The target is a NUDIX domain-containing protein from Paenactinomyces guangxiensis.

Target sequence: MGYTQGIRNWLGHRPHLLVGAHVLVINEKDQLLLQQGAEGSWVLPGGLLIRGETLEDTARRQVYEQTGLVIGDLHLVRVFSGEKCRVTNEDQKYIVATVYVTRDILGNVQGYGTEFKKVHYFDFTKLPKNIDLRFQDFIEAYQQLMLQGSLSKLF

Starting minibinder sequence: DSDDEDDEEEERREREELERLVSYMVKELGMDAEEVYAYVKENNLNLGQAMSAFVKAYKELRAQ

The two are predicted to dock like this:
Amino acid sequence: MGYTQGIRNWLGHRPHLLVGAHVLVINEKDQLLLQQGAEGSWVLPGGLLIRGETLEDTARRQVYEQTGLVIGDLHLVRVFSGEKCRVTNEDQKYIVATVYVTRDILGNVQGYGTEFKKVHYFDFTKLPKNIDLRFQDFIEAYQQLMLQGSLSKLF
Amino acid sequence: DSDDEDDEEEERREREELERLVSYMVKELGMDAEEVYAYVKENNLNLGQAMSAFVKAYKELRAQ
Repeated sequence: MGYTQGIRNWLGHRPHLLVGAHVLVINEKDQLLLQQGAEGSWVLPGGLLIRGETLEDTARRQVYEQTGLVIGDLHLVRVFSGEKCRVTNEDQKYIVATVYVTRDILGNVQGYGTEFKKVHYFDFTKLPKNIDLRFQDFIEAYQQLMLQGSLSKLF
Repeated sequence: DSDDEDDEEEERREREELERLVSYMVKELGMDAEEVYAYVKENNLNLGQAMSAFVKAYKELRAQ
């Protein structure tokens, strides 16, 4: 590869900085909703912001699209940024993640064309071992806020 | 090329999910489907924006 081809490769691999939202959905039994990914690991529902949305809009859309749940009020846990947001196995892609928590489950649209999703509620004392490492950080951040009493008045 | 195809697929998927949401709101919450679609269209709302508007409306109705 010559000099000109090297410049073309560089221009095609520029950093992608994206923004997303993820939600800890907690039911009346204090159990956390996780979604099983294609490789069998467990993840929080969520995904990327699209143009025109607030991050709350993104959170509601992604939870609905992935689980069928309609969620209401959202509470901020933390925004994650920097090197911890690098997408595994994808150089130069970073996702700034806003993490919310909610107990406000308004409904479930699963009966309208959605078949068997791989979602499950887990006790926090019995979380699966194969949670993706990034989402383990998100869950830990929530647990730290609960230990500090920062969210107890709202929950 | 592939960006265009991804955009068209995402739009189709969003329409399908919006239709499911509207059907749910009509059935479970008593909202008028035609008013919902008109509001979404007139305000150029995507699915996430529409869901947030529906959550607000739902809570206002339940608070009465």

Every structure and binding outcome described here is a computational prediction, and none is a measurement.

The first step makes three substitutions in the binder: p.Glu10Arg, p.Arg20Gln and p.Lys59Arg. Glu10 has no lasting contact with the target, Arg20 lies against target Val109 and hydrogen-bonds to the Tyr112 backbone, and Lys59 forms salt bridges with target Asp73 and Asp104. The variant comes out behind in the prediction and is dropped. It cannot be placed reliably on the target, though the shorter, neutral Gln20 may be unable to hold on as arginine does.

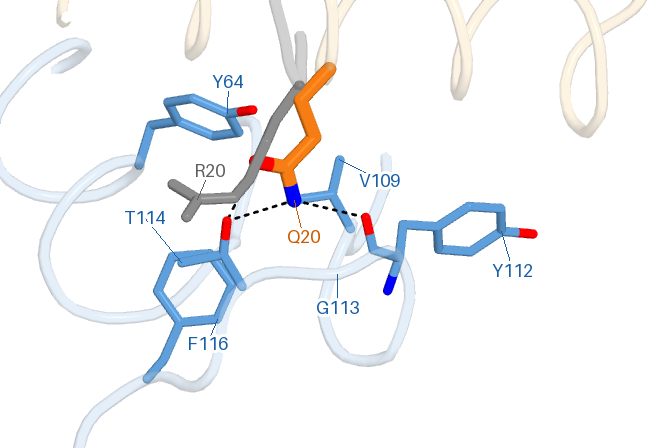
The p.Arg20Gln site near target Val109 and Tyr112, with the old side chain gray, the new one orange and target residues blue. Dashes in these pictures mark polar contacts in a single prediction; the text goes by what most predictions agree on, which may be fewer bonds.

Next come p.Leu21Phe, p.Glu28Ala and p.Leu47Glu. Leu21 rests on target Tyr64, Glu28 has no regular partner, and Leu47 sits against target Arg61, Tyr64 and Glu65. This is a poorer predicted binder, with no dependable binding mode, so the starting design remains the parent sequence. One plausible cost is putting a carboxylate beside the target's Glu65.

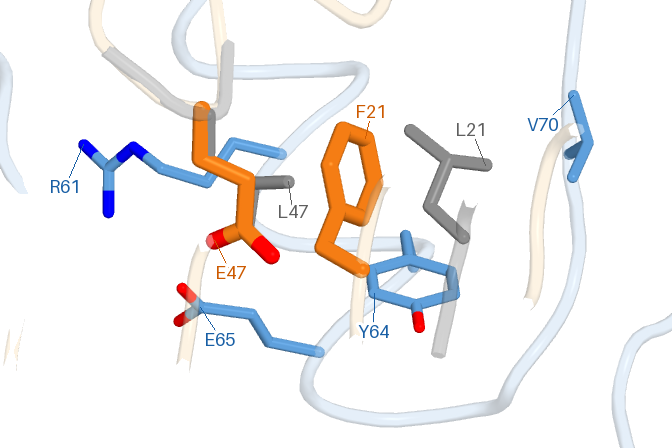
The p.Leu47Glu and p.Leu21Phe sites with target Arg61, Tyr64, Glu65 and Val70.

The third step changes the binder's first helix with p.Glu14Arg, p.Glu17Arg and p.Leu29Lys. Of the old residues only Glu17 engages the target, leaning on Tyr64 and making a backbone hydrogen bond with it. The variant is expected to be a stronger binder and becomes the parent sequence. Arg17 keeps that bond and forms a salt bridge with target Glu65, Lys29 hydrogen-bonds to the target's Leu106 backbone, and Arg14 grazes target Ile50. Binder Arg20 also reaches the backbone of target Gly113. Added positive charge probably suits the nearby acidic and backbone groups, but the credit cannot be divided.

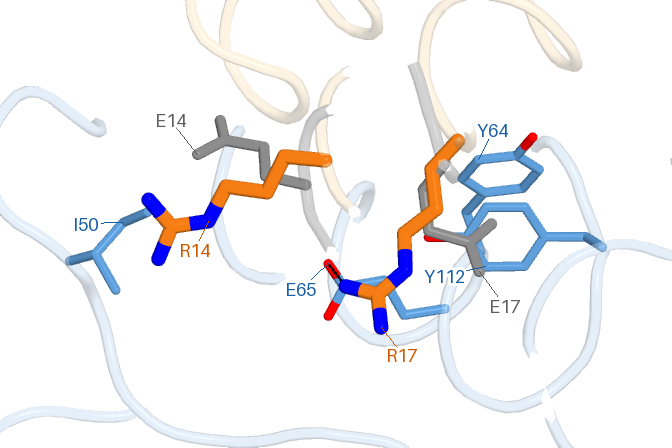
The p.Glu17Arg and p.Glu14Arg sites with target Ile50, Tyr64 and Glu65.

On this background come p.Arg14Tyr and p.Tyr24Asn. Arg14 has only its light touch on target Ile50, whereas Tyr24 covers target Gly107, Asn108 and Val109 and hydrogen-bonds to the Asn108 backbone. The pair falls far behind in the prediction and is discarded. Tyr14 finds no partner, Asn24 reaches only Val109, and binder Arg17 and Arg20 lose their bonds to target Tyr64 and Gly113. Asparagine is probably too small to cover the loop as the ring does.

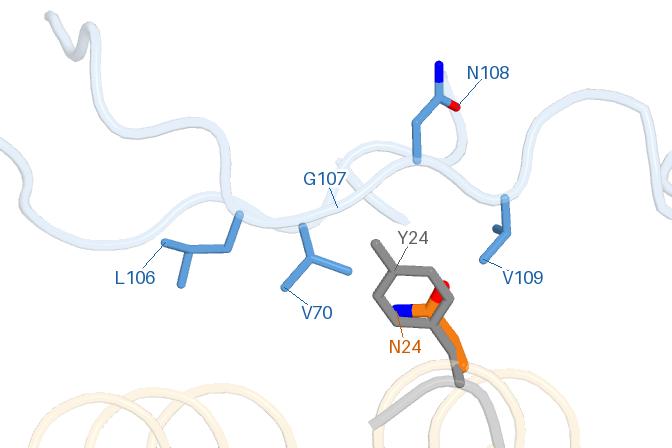
The p.Tyr24Asn site beside target Gly107, Asn108 and Val109.

Step five combines p.Arg17Phe, p.Lys29Gln and p.Val55Leu. Arg17 pairs with target Glu65, Lys29 bonds to the target's Leu106 backbone, and Val55, in the binder's third helix, nestles against target Gly72 and Leu106. The result is expected to be a much weaker binder and is not kept. Its position on the target is uncertain. Phenylalanine cannot make the salt bridge, and leucine may be too long for a spot so near the target's main chain.

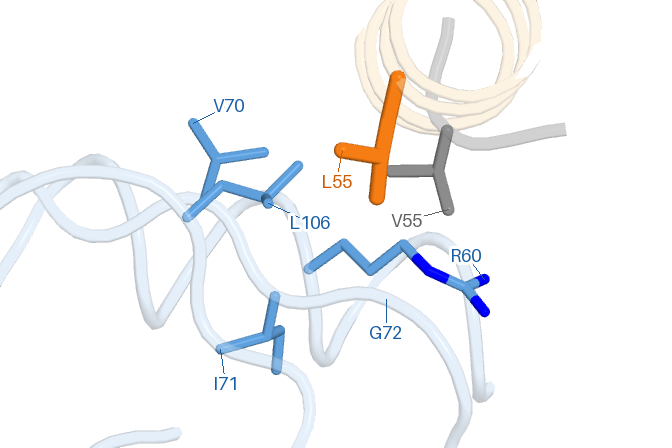
The p.Val55Leu site with target Val70, Gly72 and Leu106.

The next substitutions are p.Arg17Glu, p.Tyr24Phe and p.Lys59Asp. Arg17 is the partner of target Glu65, Tyr24 lies along the target's Gly107 to Val109 loop, and Lys59 bridges target Asp73 and Asp104 while touching Leu106. This is a far poorer predicted binder, and the parent sequence stands. Glu17 returns to target Tyr64, and Phe24 contacts target Val70, Gly107 and Val109 without tyrosine's hydrogen bond. Asp59 now faces the target's aspartates with a like charge, the likeliest problem. Binder Arg62 picks up target Asp104, apparently too little compensation, while Arg20 loses target Gly113.

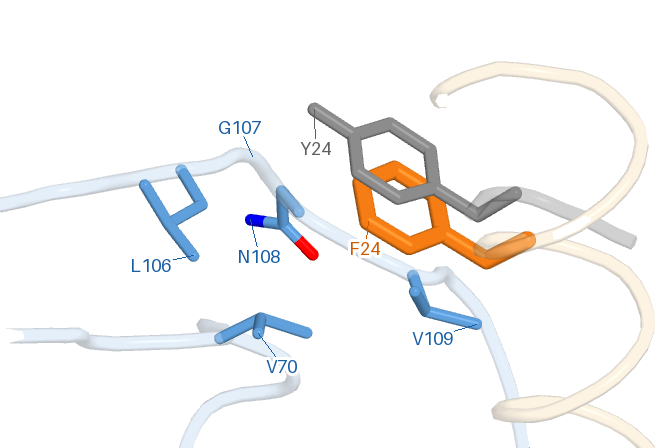
The p.Tyr24Phe site with target Val70, Gly107, Asn108 and Val109.

Step seven brings p.Arg17Trp, p.Lys29Phe and p.Leu47Glu. Arg17 and Leu47 both adjoin target Tyr64 and Glu65, and Lys29 bonds to the backbone of target Leu106. The variant lands well behind in the prediction and is set aside. No trustworthy complex emerges, but the aromatic rings cannot reproduce the polar contacts of the basic side chains, and Glu47 again brings an acid toward the target's Glu65.

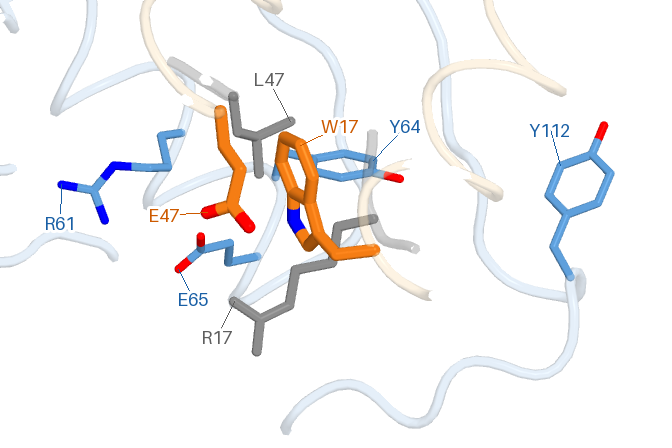
The p.Arg17Trp and p.Leu47Glu sites with target Arg61, Tyr64 and Glu65.

Then come p.Met51Gln and p.Arg62Lys, both in the third helix. Met51 fits among target Arg60, Tyr64 and Val70, while Arg62 only brushes target Leu106. The variant is expected to be a weaker binder and is not adopted. Gln51 stays against Arg60 and Tyr64 and hydrogen-bonds to the Arg60 backbone, but lets go of Val70, and Lys62 makes no consistent contact. A polar amide seems a poor exchange for methionine in this largely nonpolar niche, even with a hydrogen bond added.

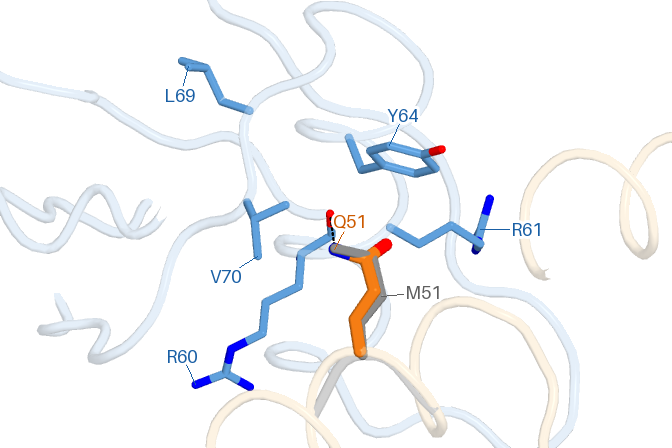
The p.Met51Gln site among target Arg60, Tyr64 and Val70.

Step nine pairs p.Leu47Thr with p.Gln49Tyr near the start of that helix. Leu47 touches target Arg61, Tyr64 and Glu65, and Gln49 hydrogen-bonds to the backbone of target Gly52. The pair comes out ahead in the prediction and gives the new parent sequence. Thr47 touches only Arg61, and Tyr49 keeps the bond to Gly52 while also lying against it. The binder shifts: its Tyr37 now meets target Tyr64 and hydrogen-bonds to Glu65, its Arg15 forms a salt bridge with target Asp57, and Arg17 and Arg20 give up their links to target Tyr64, Glu65 and Gly113. The smaller threonine may make room for this arrangement.

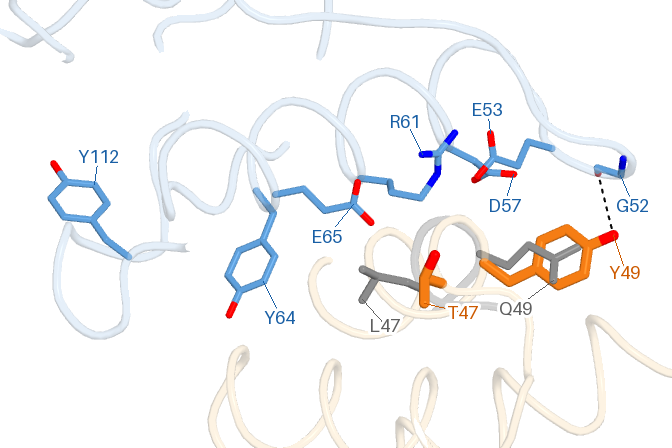
The p.Leu47Thr and p.Gln49Tyr sites with target Gly52, Arg61, Tyr64 and Glu65.

The following step introduces p.Tyr37Arg and p.Val55Ile. Tyr37, in the second helix, holds target Tyr64 and Glu65, and Val55 sits against target Gly72 and Leu106. The outcome is a much poorer predicted binder with no reliable placement, and it is dropped. Losing the ring could cost the fit against Tyr64, and isoleucine, like leucine earlier, may crowd Gly72. Either could be responsible.

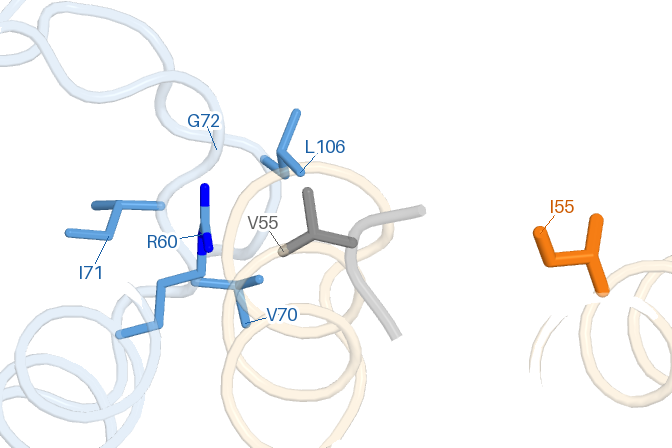
The p.Val55Ile variant overlaid on the earlier design's pose, near target Gly72 and Leu106.

Step eleven applies p.Thr47Pro, p.Tyr49Glu and p.Met51Gln. Thr47 touches target Arg61, Tyr49 bonds to target Gly52, and Met51 occupies the niche formed by target Arg60, Tyr64 and Val70. The variant is expected to be a far weaker binder, leaving the parent sequence in place. Pro47 and Gln51 keep the same neighbors, but Glu49 loses Gly52 and sits close to target Asp57. Repulsion between these acids is a likely contributor, perhaps compounded by the polar residue at 51.

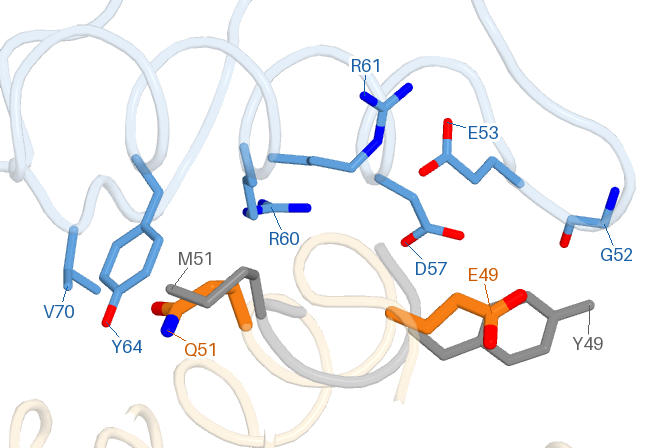
The p.Met51Gln and p.Tyr49Glu sites with target Gly52, Asp57, Arg60, Tyr64 and Val70.

Next, p.Glu11Gln accompanies p.Tyr37Arg. Glu11 just skims target Gly52, while Tyr37 lies against target Tyr64 and hydrogen-bonds to Glu65. This variant comes out far behind in the prediction and is discarded. Neither new residue holds a contact, and the binder moves. Its Arg17 returns to target Tyr64 and Glu65 and its Arg20 bonds to target Thr114, but Arg15 loses target Asp57 and Phe54 loses target Val70. With both Arg37 variants faring badly, the tyrosine probably anchors the parent's orientation.

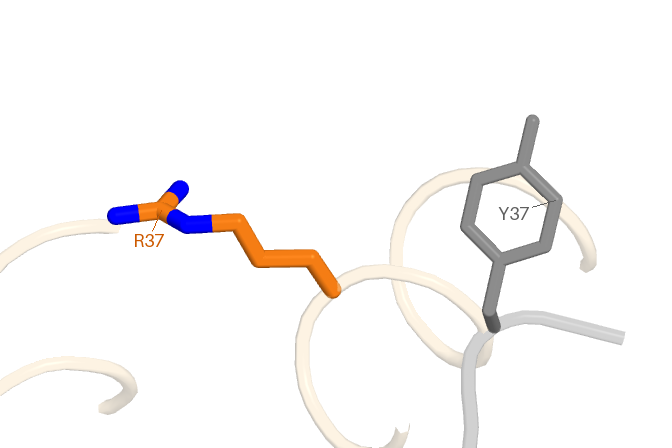
The p.Tyr37Arg site with the old binder overlaid on the new pose and no target residue near enough to draw.

Step thirteen consists of p.Arg17Glu, p.Asp32Thr and p.Tyr49Gln. In the parent sequence, Arg17 and the loop residue Asp32 have no persistent target contact, and Tyr49 rests on and bonds to target Gly52. The variant is a better predicted binder and takes over as the parent sequence. Glu17 and Thr32 remain unengaged, Gln49 keeps the Gly52 bond, and binder Asn46 gains a hydrogen bond to the backbone of target Arg51. That bond may help, though the contacts explain the gain only in part. Since the ring at 49 proves dispensable, Thr47 looks the likelier source of the advance in step nine.

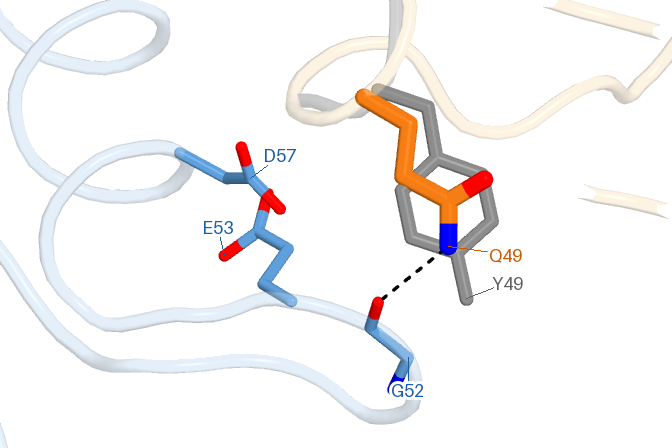
The p.Tyr49Gln site with target Gly52, Glu53 and Asp57.

The next set is p.Glu34Leu, p.Asn46Leu and p.Met51Asp. Glu34 lightly touches target Tyr64 and Tyr112, Asn46 bonds to the target's Arg51 backbone, and Met51 lies among target Arg60, Tyr64 and Val70. The variant is expected to be a much weaker binder and is not retained. No convincing complex is predicted, but leucine has no side-chain group for hydrogen bonding, and a short, charged aspartate is unlikely to fill methionine's niche.

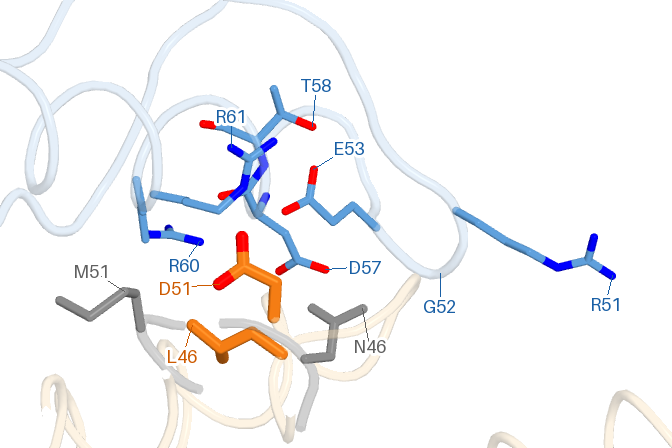
The p.Met51Asp and p.Asn46Leu variant overlaid on the earlier design's pose, near target Arg51, Asp57 and Arg60.

Step fifteen makes p.Arg15Gly and p.Gly48Leu. Arg15 forms a salt bridge with target Asp57, and Gly48 just meets target Glu53, Asp57 and Arg61. The pair ends up far behind in the prediction and is dropped. The binding mode is unresolved. Glycine at 15 removes the charge pair and may loosen the helix, while leucine at 48 probably adds bulk where there is little room.

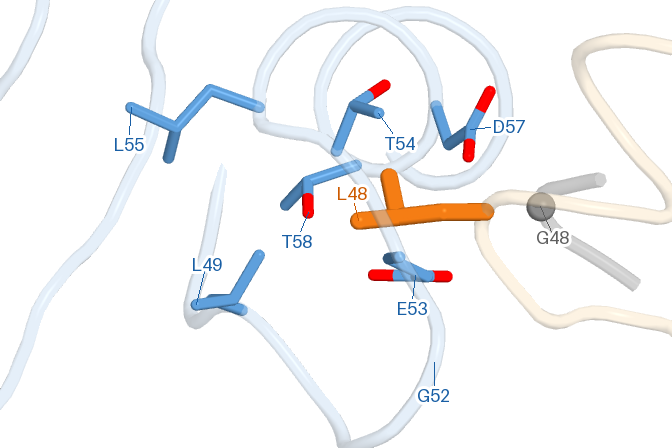
The p.Gly48Leu variant overlaid on the earlier design's pose, near target Glu53 and Asp57.

Step sixteen combines p.Thr32Ser, p.Ser52Asp and p.Phe54Tyr. Thr32 has no stable contact, Ser52 hydrogen-bonds to target Asp57 and Arg60, and Phe54 rests on target Val70. This is a poorer predicted binder and is not carried forward. Ser32 stays unengaged, Asp52 forms a salt bridge with target Arg60, and Tyr54 touches target Val70 and Leu106. The binder shifts, however: Asn46 and Gln49 trade the target's Arg51 and Gly52 backbone for Asp57, and Met51 leaves target Arg60. Serine can partner an acid and a base together, whereas aspartate suits only the base, which may explain the rearrangement.

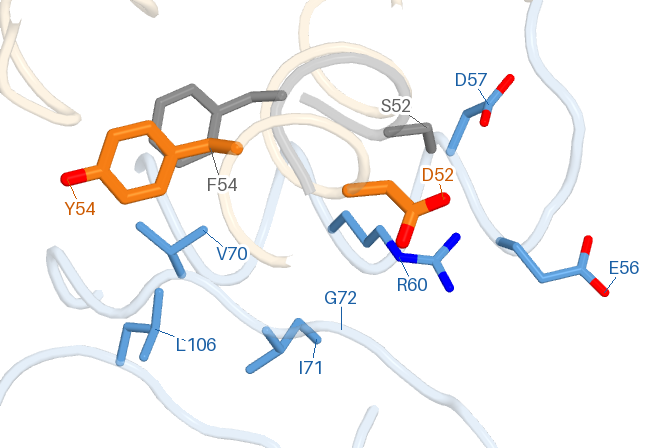
The p.Ser52Asp and p.Phe54Tyr sites with target Asp57, Arg60, Val70 and Leu106.

The best design is therefore that of step thirteen, which is expected to be a much stronger binder than the start and has a confidently predicted interface. It carries p.Glu14Arg, p.Leu29Lys, p.Asp32Thr and p.Leu47Thr, positions 17 and 49 having returned to their original residues.

Final sequence: DSDDEDDEEEERRRREELERLVSYMVKEKGMTAEEVYAYVKENNLNTGQAMSAFVKAYKELRAQ

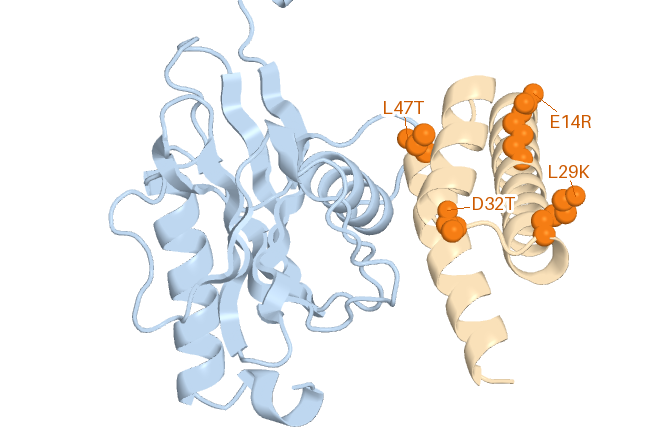
The whole final complex, with the target pale blue, the binder pale orange and side chains that differ from the start shown as orange spheres.

Because every step changes several residues, the lessons for single positions are inferences. The predictions favor an interface carried mainly by the binder's third helix, with nonpolar Met51, Phe54, Val55 and Tyr58 covering the target surface from Arg60 and Tyr64 through Val70 and Gly72 to Leu106. They favor small residues at binder positions 47 and 48, and a tyrosine at 37 to meet target Tyr64 and Glu65. Around this core, neutral hydrogen-bonding side chains fit well: Asn46 and Gln49 for the target's Arg51 and Gly52 backbone, and Ser52 for its Asp57 and Arg60. Basic residues answer the target's acids, Arg15 at Asp57 and Lys59 at Asp73 and Asp104. The predictions argue against acids at binder positions 47, 49, 52 and 59, polar residues at 51, added bulk at 48 or 55, and giving up the aromatic ring at 24 or 37.